# Side-chain changes in a minibinder against a gamma-glutamylcyclotransferase AIG2-like protein

A helical tryptophan is the landmark of this binding site, where the starting binder both rests against it and hydrogen-bonds to its backbone. It belongs to the target, a gamma-glutamylcyclotransferase AIG2-like domain-containing protein from Verrucomicrobiota. Every structure and outcome here is predicted by computation, and none is measured.

Target sequence: MSSQFLFAYGTLKSDQPEHAQHCTPPISVTPAQAPGTLWRLREGYPILEIDPAATVLDASKDLAADWQNALELEQAGDAPNQAGKWIEGELFEYPLDNRVLHKMDTWENFIPGVKSPYQRRVIWVKDHTGADRIAWAYVCYSPPNWATMLQETSWKG

Starting binder, 70 residues: SNYFADITEMELEILLENIILEFPDRDPDEIERRLYEAKENGTIDELLREFGFGPPHFRAVVRWIAEQLQ

Computed backbone of the complex, before any changes:
């Protein structure tokens, strides 16, 4: 059975109070890391800034088609060599179903094609073994002006 | 908490438009009525949670969009 993955680094991580209510239960949850910088927004939650080179593709309205395209791009390319910080998070495993991220998209206020300080993108991450993988994540290329850079590599809440 | 205590009129209009976009099969006039009632009562956070939105996330999105328009 094919799976798709989401990298959770913030308010939806499995130890966070909103997780159970706003995530479809994943098949599995494992530690992972993504290259980038955490920023704290004025409203008190994190946003992950990444280098655009870490992006495999942007979300469309068709989640399953996006994941299939991302797998083809994964096979055609290599994870970029990223210097700098690695942000600790979790990989959520889901079946390849168009609706599994719906609650998280609503919670994050993400709509494909609509302007937002962050977007859901397929990005390169490292799984708990250190292997390169692709995963969905809510990320930005440029944090909002009012965001505060965090030196920590893990969101504690 | 009240993430929307300082919301401007422009930001409130952006918030309304984004809620409507999320629910294209709902009556937009009813969404508007409920939102403005919630603003008067200081209960926008509760309304957004009822719809499944994250109030702090939505507050940040609305603030950012308003800044891009200025």
């Amino acid at each position: 059975m094919s799976s798709q993955f989401l990298f959770a680094y913030g308010t939806l991580k499995s130890d966070q109070p909103e997780h159970a209510q706003h995530c479809t239960p994943p098949i599995s949850v494992t530690p992972a890391q993504a290259p980038g910088t955490l920023w704290r927004l004025r409203e008190g939650y994190p946003i992950l800034e990444i280098d655009p080179a870490a992006t495999v593709l942007d979300a469309s309205k068709d989640l399953a088609a996006d994941w299939q395209n991302a797998l083809e791009l994964e096979q055609a390319g290599d994870a970029p060599n990223q210097a700098g910080k690695w942000i600790e998070g979790e990989l959520f495993e889901y079946p390849l179903d168009n609706r599994v991220l719906h609650k998280m998209d609503t919670w994050e206020n993400f709509i494909p094609g609509v302007k937002s300080p962050y977007q859901r993108r397929v990005i390169w991450v490292k799984d708990h073994t250190g292997a390169d993988r692709i995963a969905w994540a809510y990320v930005c290329y440029s944090p909002p002006n009012w965001a505060t850079m965090l030196q920590e590599t893990s969101w504690k809440g | 908490s009240n993430y929307f205590a300082d919301i401007t009129e422009m930001e409130l209009e952006i918030l309304l438009e984004n809620i409507i976009l999320e629910f294209p099969d709902r009556d937009p006039d009813e969404i508007e009525r409920r939102l403005y009632e919630a603003k008067e009562n200081g209960t926008i956070d509760e309304l957004l949670r009822e719809f499944g939105f994250g109030p702090p996330h939505f507050r940040a999105v609305v603030r950012w969009i308003a800044e891009q328009l200025q």

The binder engages mainly through its fourth helix and the preceding loop. Its Gly54, Pro55 and His57 gather around that tryptophan, target Trp107, while the rest of the helix meets target residues including Glu43, Tyr45, Pro117 and Trp146. Each trial makes one change to the parent, meaning the best design so far.

## Trial 1: Trp64 to Ile

Changing binder Trp64 to Ile ranks far worse than the parent. The tryptophan, on helix 4, lies against target Lys115, Ser116, Pro117, Pro144 and Trp146, and with isoleucine the binder cannot be placed reliably. A broad, flat ring suits proline and aromatic surfaces, and a short branched chain probably cannot span them. Trp64 stays.

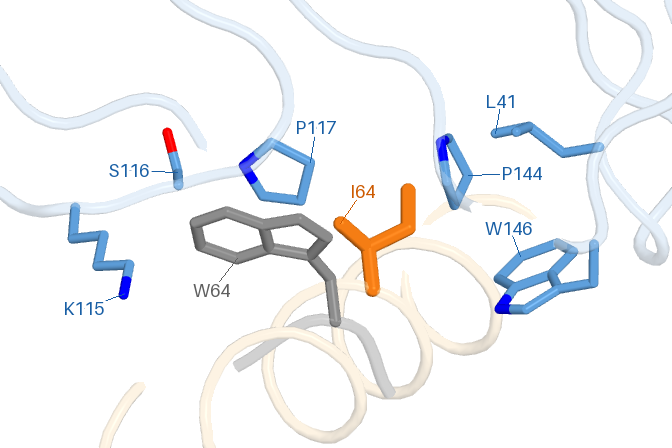
Binder Trp64 to Ile near target Pro117, Pro144 and Trp146, with the old side chain gray, the new one orange and target residues blue. Only one of the repeated predictions is pictured each time, with dashes for its possible hydrogen bonds; the text counts only contacts that most of the models share.

## Trial 2: Arg63 to Tyr

With binder Arg63 changed to Tyr, the design scores far below the parent. Arg63, on helix 4, forms a salt bridge with target Glu43 and leans on Trp146 and Arg42, despite the latter's like charge. The variant's pose is uncertain. Tyrosine offers a ring but no positive charge, so losing the salt bridge is a plausible cause.

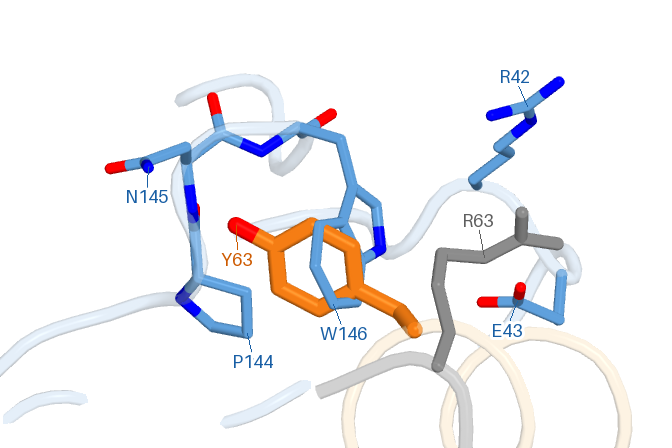
Binder Arg63 to Tyr, laid onto the parent's pose, with target Arg42, Glu43 and Trp146.

## Trial 3: Ala60 to Leu

Binder Ala60 to Leu comes out far behind in the prediction. The alanine sits where helix 4 meets target Glu43 and Tyr45, and leucine leaves no dependable model of the complex. The likely reason is crowding: where a methyl group already reaches the target, a larger chain can push the whole helix away.

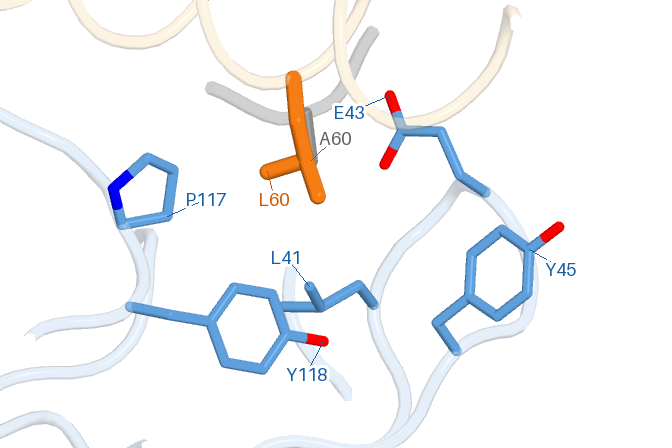
Binder Ala60 to Leu, with target Leu41, Glu43 and Tyr45.

## Trial 4: Phe58 to Lys

By the score, changing binder Phe58 to Lys is far inferior. The phenylalanine, early in helix 4, rests on target Asn109, whereas the lysine variant finds no convincing placement. Either losing the ring or adding a positive charge could be responsible, and this trial alone cannot separate them.

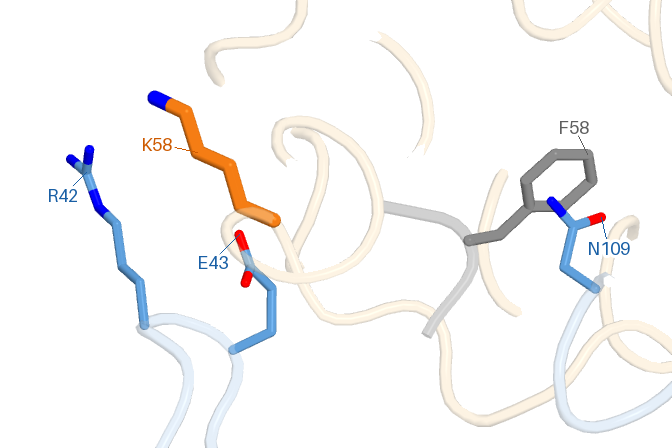
Binder Phe58 to Lys, laid onto the parent's pose, with target Arg42, Glu43 and Asn109.

## Trial 5: Asp6 to Tyr

Binder Asp6 to Tyr ranks far worse, leaving the starting design as the parent. This loop aspartate has no consistent contact with the target, yet the binder's position becomes uncertain once tyrosine replaces it. The contacts do not explain the result.

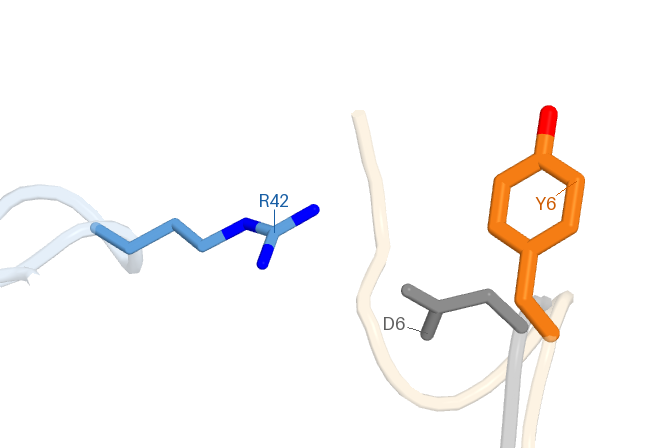
Binder Asp6 to Tyr, laid onto the parent's pose, with target Arg42.

## Trial 6: Ile65 to Gln

Changing binder Ile65 to Gln comes out far ahead in the prediction. Isoleucine at this helix 4 position only grazes target Lys115, while glutamine hydrogen-bonds to that residue's backbone. Loops often leave backbone polar groups available, and an amide can pair with them as a hydrocarbon cannot. That bond appears to outweigh losses elsewhere, as binder Pro55 leaves target Trp107 and binder His57 gives up its hydrogen bond and packing with target Thr11. Gln65 is carried forward.

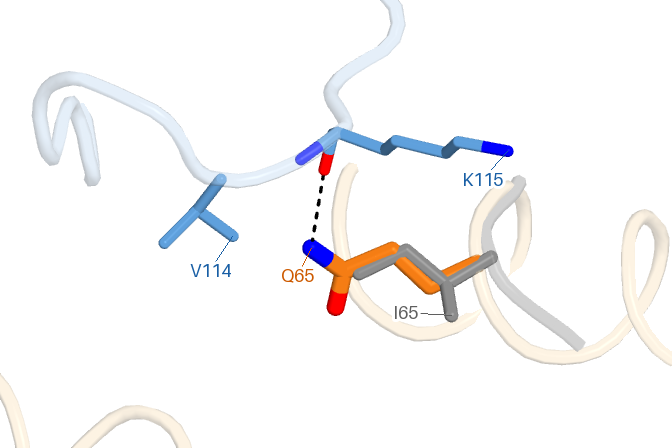
Binder Ile65 to Gln, with target Val114 and Lys115.

## Trial 7: Phe58 to Leu

Binder Phe58 to Leu scores about level with the new parent. Leucine meets target Asn109 as phenylalanine does, suggesting that the aromatic ring is dispensable. Elsewhere, binder Glu22 gains a hydrogen bond and packing with target Thr106, while binder Leu21 and Glu22 lose touch with target Ile111. The change is not kept.

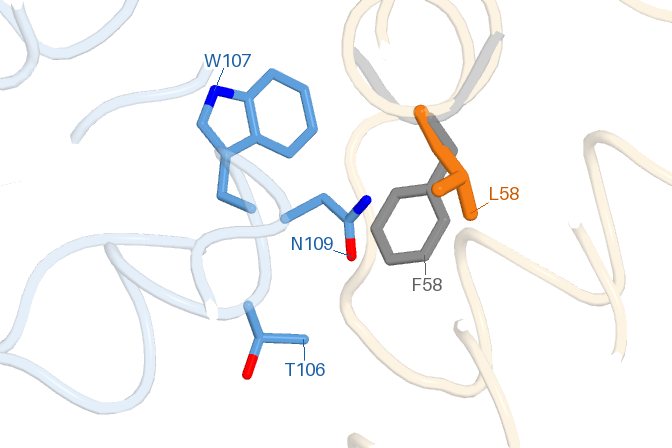
Binder Phe58 to Leu, with target Thr106, Trp107 and Asn109.

## Trial 8: Gln65 to Met

When binder Gln65 changes to Met, the design ranks far worse. The hydrogen bond to the backbone of target Lys115 disappears, leaving only glancing contact with Val114 and Lys115. Methionine has a reach similar to glutamine's, so this result and the isoleucine comparison both point to the polar amide as the useful feature. Gln65 stays.

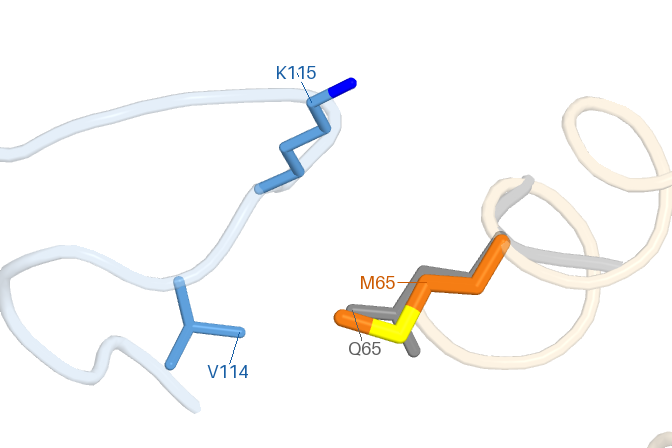
Binder Gln65 to Met, with target Val114 and Lys115.

## Trial 9: Pro56 to Ser

Changing binder Pro56 to Ser leaves the ranking essentially unchanged. Near the start of helix 4, either residue sits against target Glu43 and Tyr45, so the proline ring seems unnecessary. Binder His57 recovers its hydrogen bond and packing with target Thr11, to no evident benefit. The parent keeps Pro56.

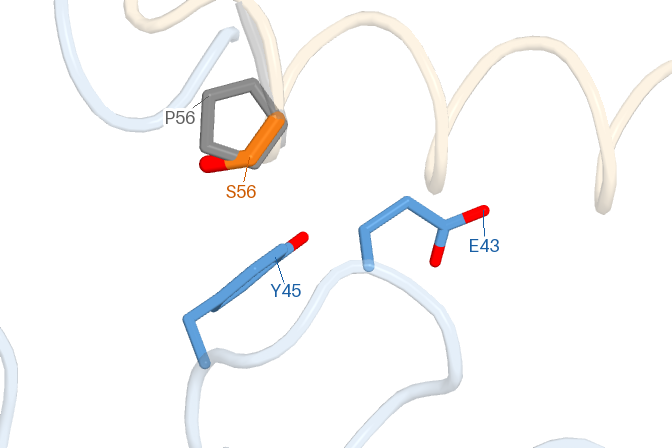
Binder Pro56 to Ser, with target Glu43 and Tyr45.

## Trial 10: Gly52 to Ser

Binder Gly52 to Ser comes out roughly even with the parent. In the loop before helix 4, both residues only brush target His22, Thr106 and Trp107, although binder Pro55 returns to Trp107 in the variant. There seems to be room for a small side chain but little for it to do. Gly52 remains.

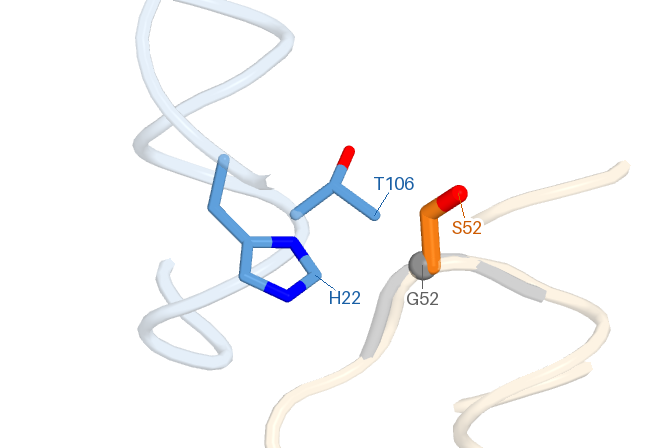
Binder Gly52 to Ser, with target His22 and Thr106.

## Trial 11: Arg49 to Tyr

The score hardly distinguishes binder Arg49 to Tyr from the parent. This helix 3 arginine forms a salt bridge with target Glu18 in the starting design, but in the current parent it merely skims target Trp107. Tyrosine settles more fully against that tryptophan, showing that added contact need not improve a design's rank. The change is set aside.

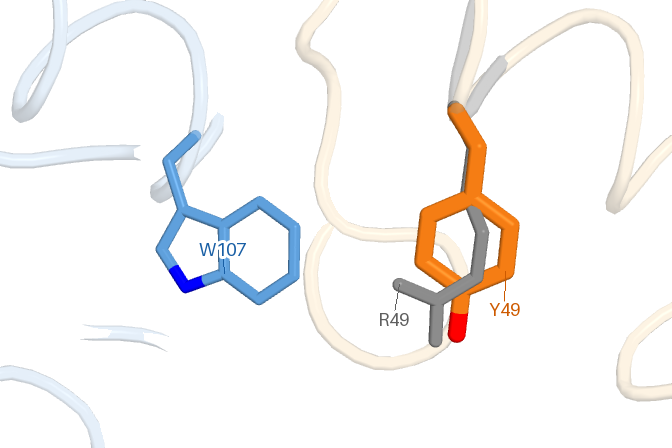
Binder Arg49 to Tyr, with target Trp107.

## Trial 12: Phe53 to Met

Binder Phe53 to Met is superior by the score. Both side chains reach from the loop to target Thr106, and the contact differences lie elsewhere. Binder Asn18 now meets target Ile111, binder Glu22 hydrogen-bonds to Thr106, and binder Pro55 rests on target Trp107. Flexible methionine may let its neighbours settle more easily than a rigid ring does. Met53 joins Gln65 in the parent.

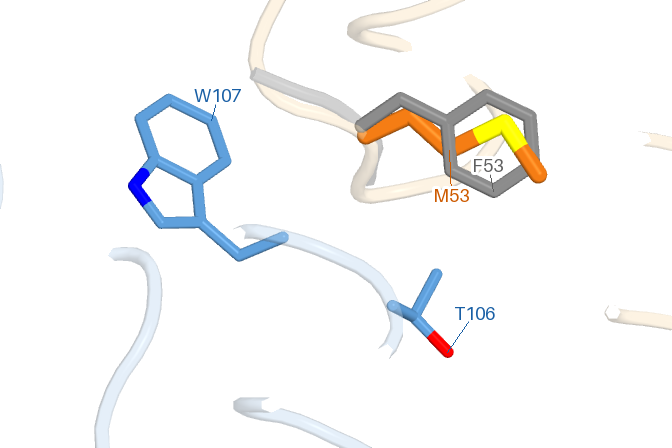
Binder Phe53 to Met, with target Thr106 and Trp107.

## Trial 13: Gly54 to Ala

With binder Gly54 changed to Ala, the design ranks alongside the parent. This loop position keeps its backbone-to-backbone hydrogen bond with target Trp107 and now also presses against it, while binder Pro55 and His57 lose their contact with that residue. His57 gains a hydrogen bond to target Glu108, and binder Phe23 meets target Thr106. Gains and losses appear to cancel, and Gly54 stays.

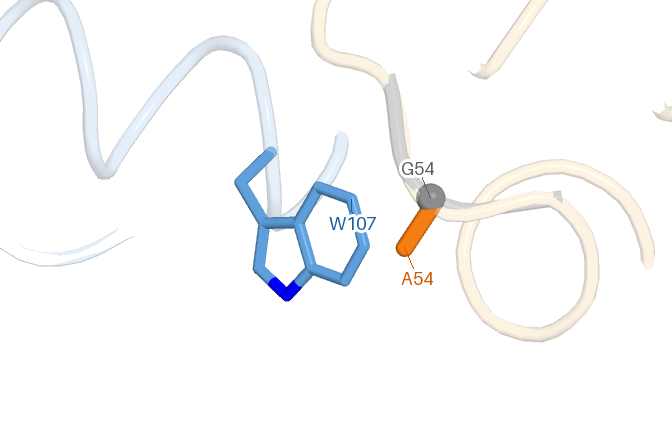
Binder Gly54 to Ala, with target Trp107.

## Trial 14: Phe58 to Ser

Changing binder Phe58 to Ser scores above the parent. Serine scarcely reaches target Asn109, where phenylalanine rests, and binder Asn18, Leu21 and Glu22 all lose contact with target Ile111. However, binder Gly52 gains a backbone-to-backbone hydrogen bond with target Trp107.

A small residue may let the neighbouring loop sit more favorably. That would fit bulky leucine bringing no gain and long, charged lysine faring badly, though those trials have different parents. Ser58 is carried forward.

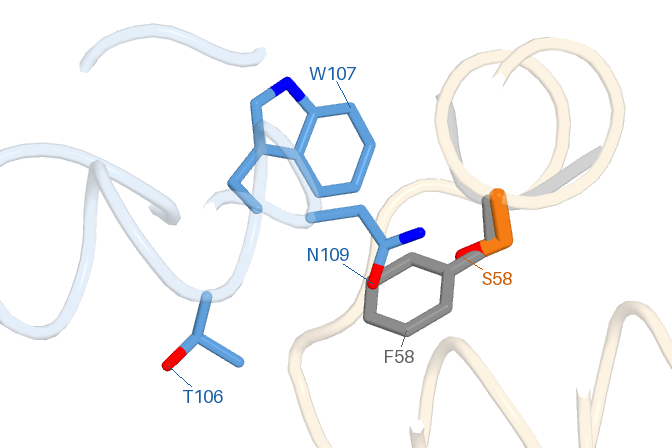
Binder Phe58 to Ser, with target Thr106, Trp107 and Asn109.

## Trial 15: Arg63 to Asp

Binder Arg63 to Asp falls far behind in the prediction. Arginine supplies the salt bridge to target Glu43 and contact with Arg42 and Trp146, while the aspartate variant has no trustworthy pose. A negative charge might seem suited to Arg42, but it could also repel Glu43. Together with the tyrosine result, this suggests a need for a long, positive side chain. Arg63 is retained.

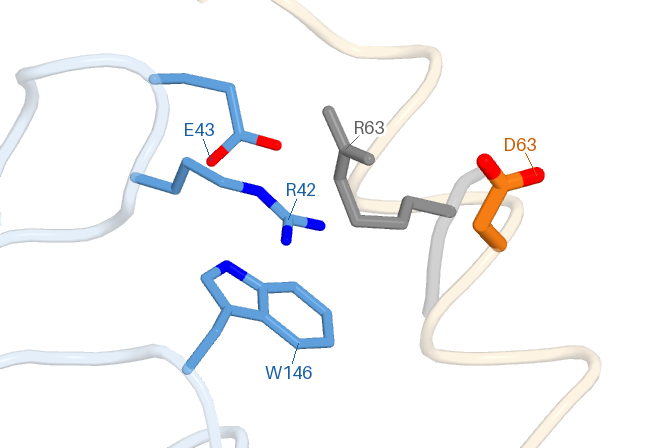
Binder Arg63 to Asp, with target Arg42, Glu43 and Trp146.

## Trial 16: Gly54 to Leu

Changing binder Gly54 to Leu is inferior by the score. Leucine preserves the backbone hydrogen bond and adds contact with target Glu18 and Trp107. Binder Asn18 and Leu21 regain target Ile111, and binder Met53 meets target Asn109. On helix 4, however, Pro55 and His57 lose Trp107, and Val61 loses Asn109.

Alanine also costs those Trp107 contacts without a drop in rank, so they are unlikely to be the whole explanation. Leucine's greater bulk may disturb the helix further along. Gly54 stays.

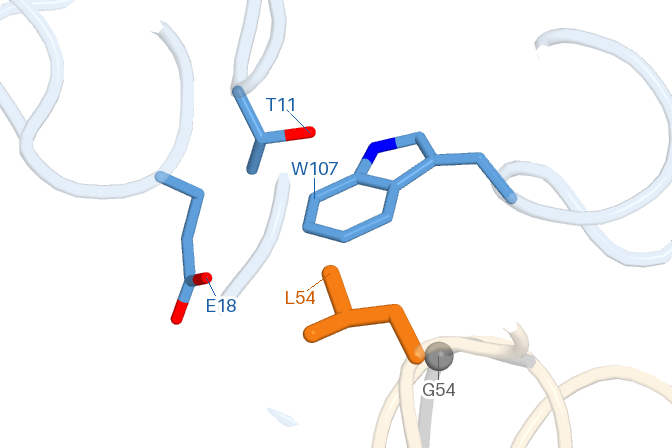
Binder Gly54 to Leu, with target Thr11, Glu18 and Trp107.

## The design with Phe53 to Met, Phe58 to Ser and Ile65 to Gln

The best design overall comes from trial 14 and carries these three changes. It ranks far better than the start, and its interface is predicted with confidence.

Final sequence: SNYFADITEMELEILLENIILEFPDRDPDEIERRLYEAKENGTIDELLREFGMGPPHSRAVVRWQAEQLQ

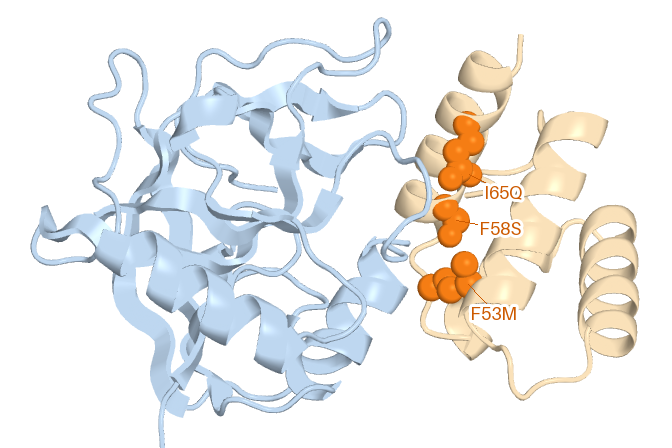
The whole final complex, with the target pale blue, the binder pale orange and the side chains that differ from the start as orange spheres.

## What this target wants from a binder

The predictions favor an interface carried by binder helix 4. They call for a broad aromatic residue at 64 against target Pro117 and Pro144, a long, positive arginine at 63 paired with target Glu43, and a small residue at 60 beside target Glu43 and Tyr45. At 65 they prefer a polar amide that can reach the backbone of target Lys115.

Around target Trp107, the predictions favor backbone hydrogen bonds from binder Gly52 and Gly54, with flexible methionine at 53 and small serine at 58. They tolerate tyrosine at binder position 49, serine at 52 or 56, and alanine at 54, without rewarding any of them.

For predicted binding, the binder changes to avoid are leucine's bulk at 54 or 60, lysine at 58, loss of the positive charge at 63 or the ring at 64, and hydrophobic residues at 65. Tyrosine in place of Asp6 is also strongly disfavored, so a residue with no steady target contact is not necessarily free to change.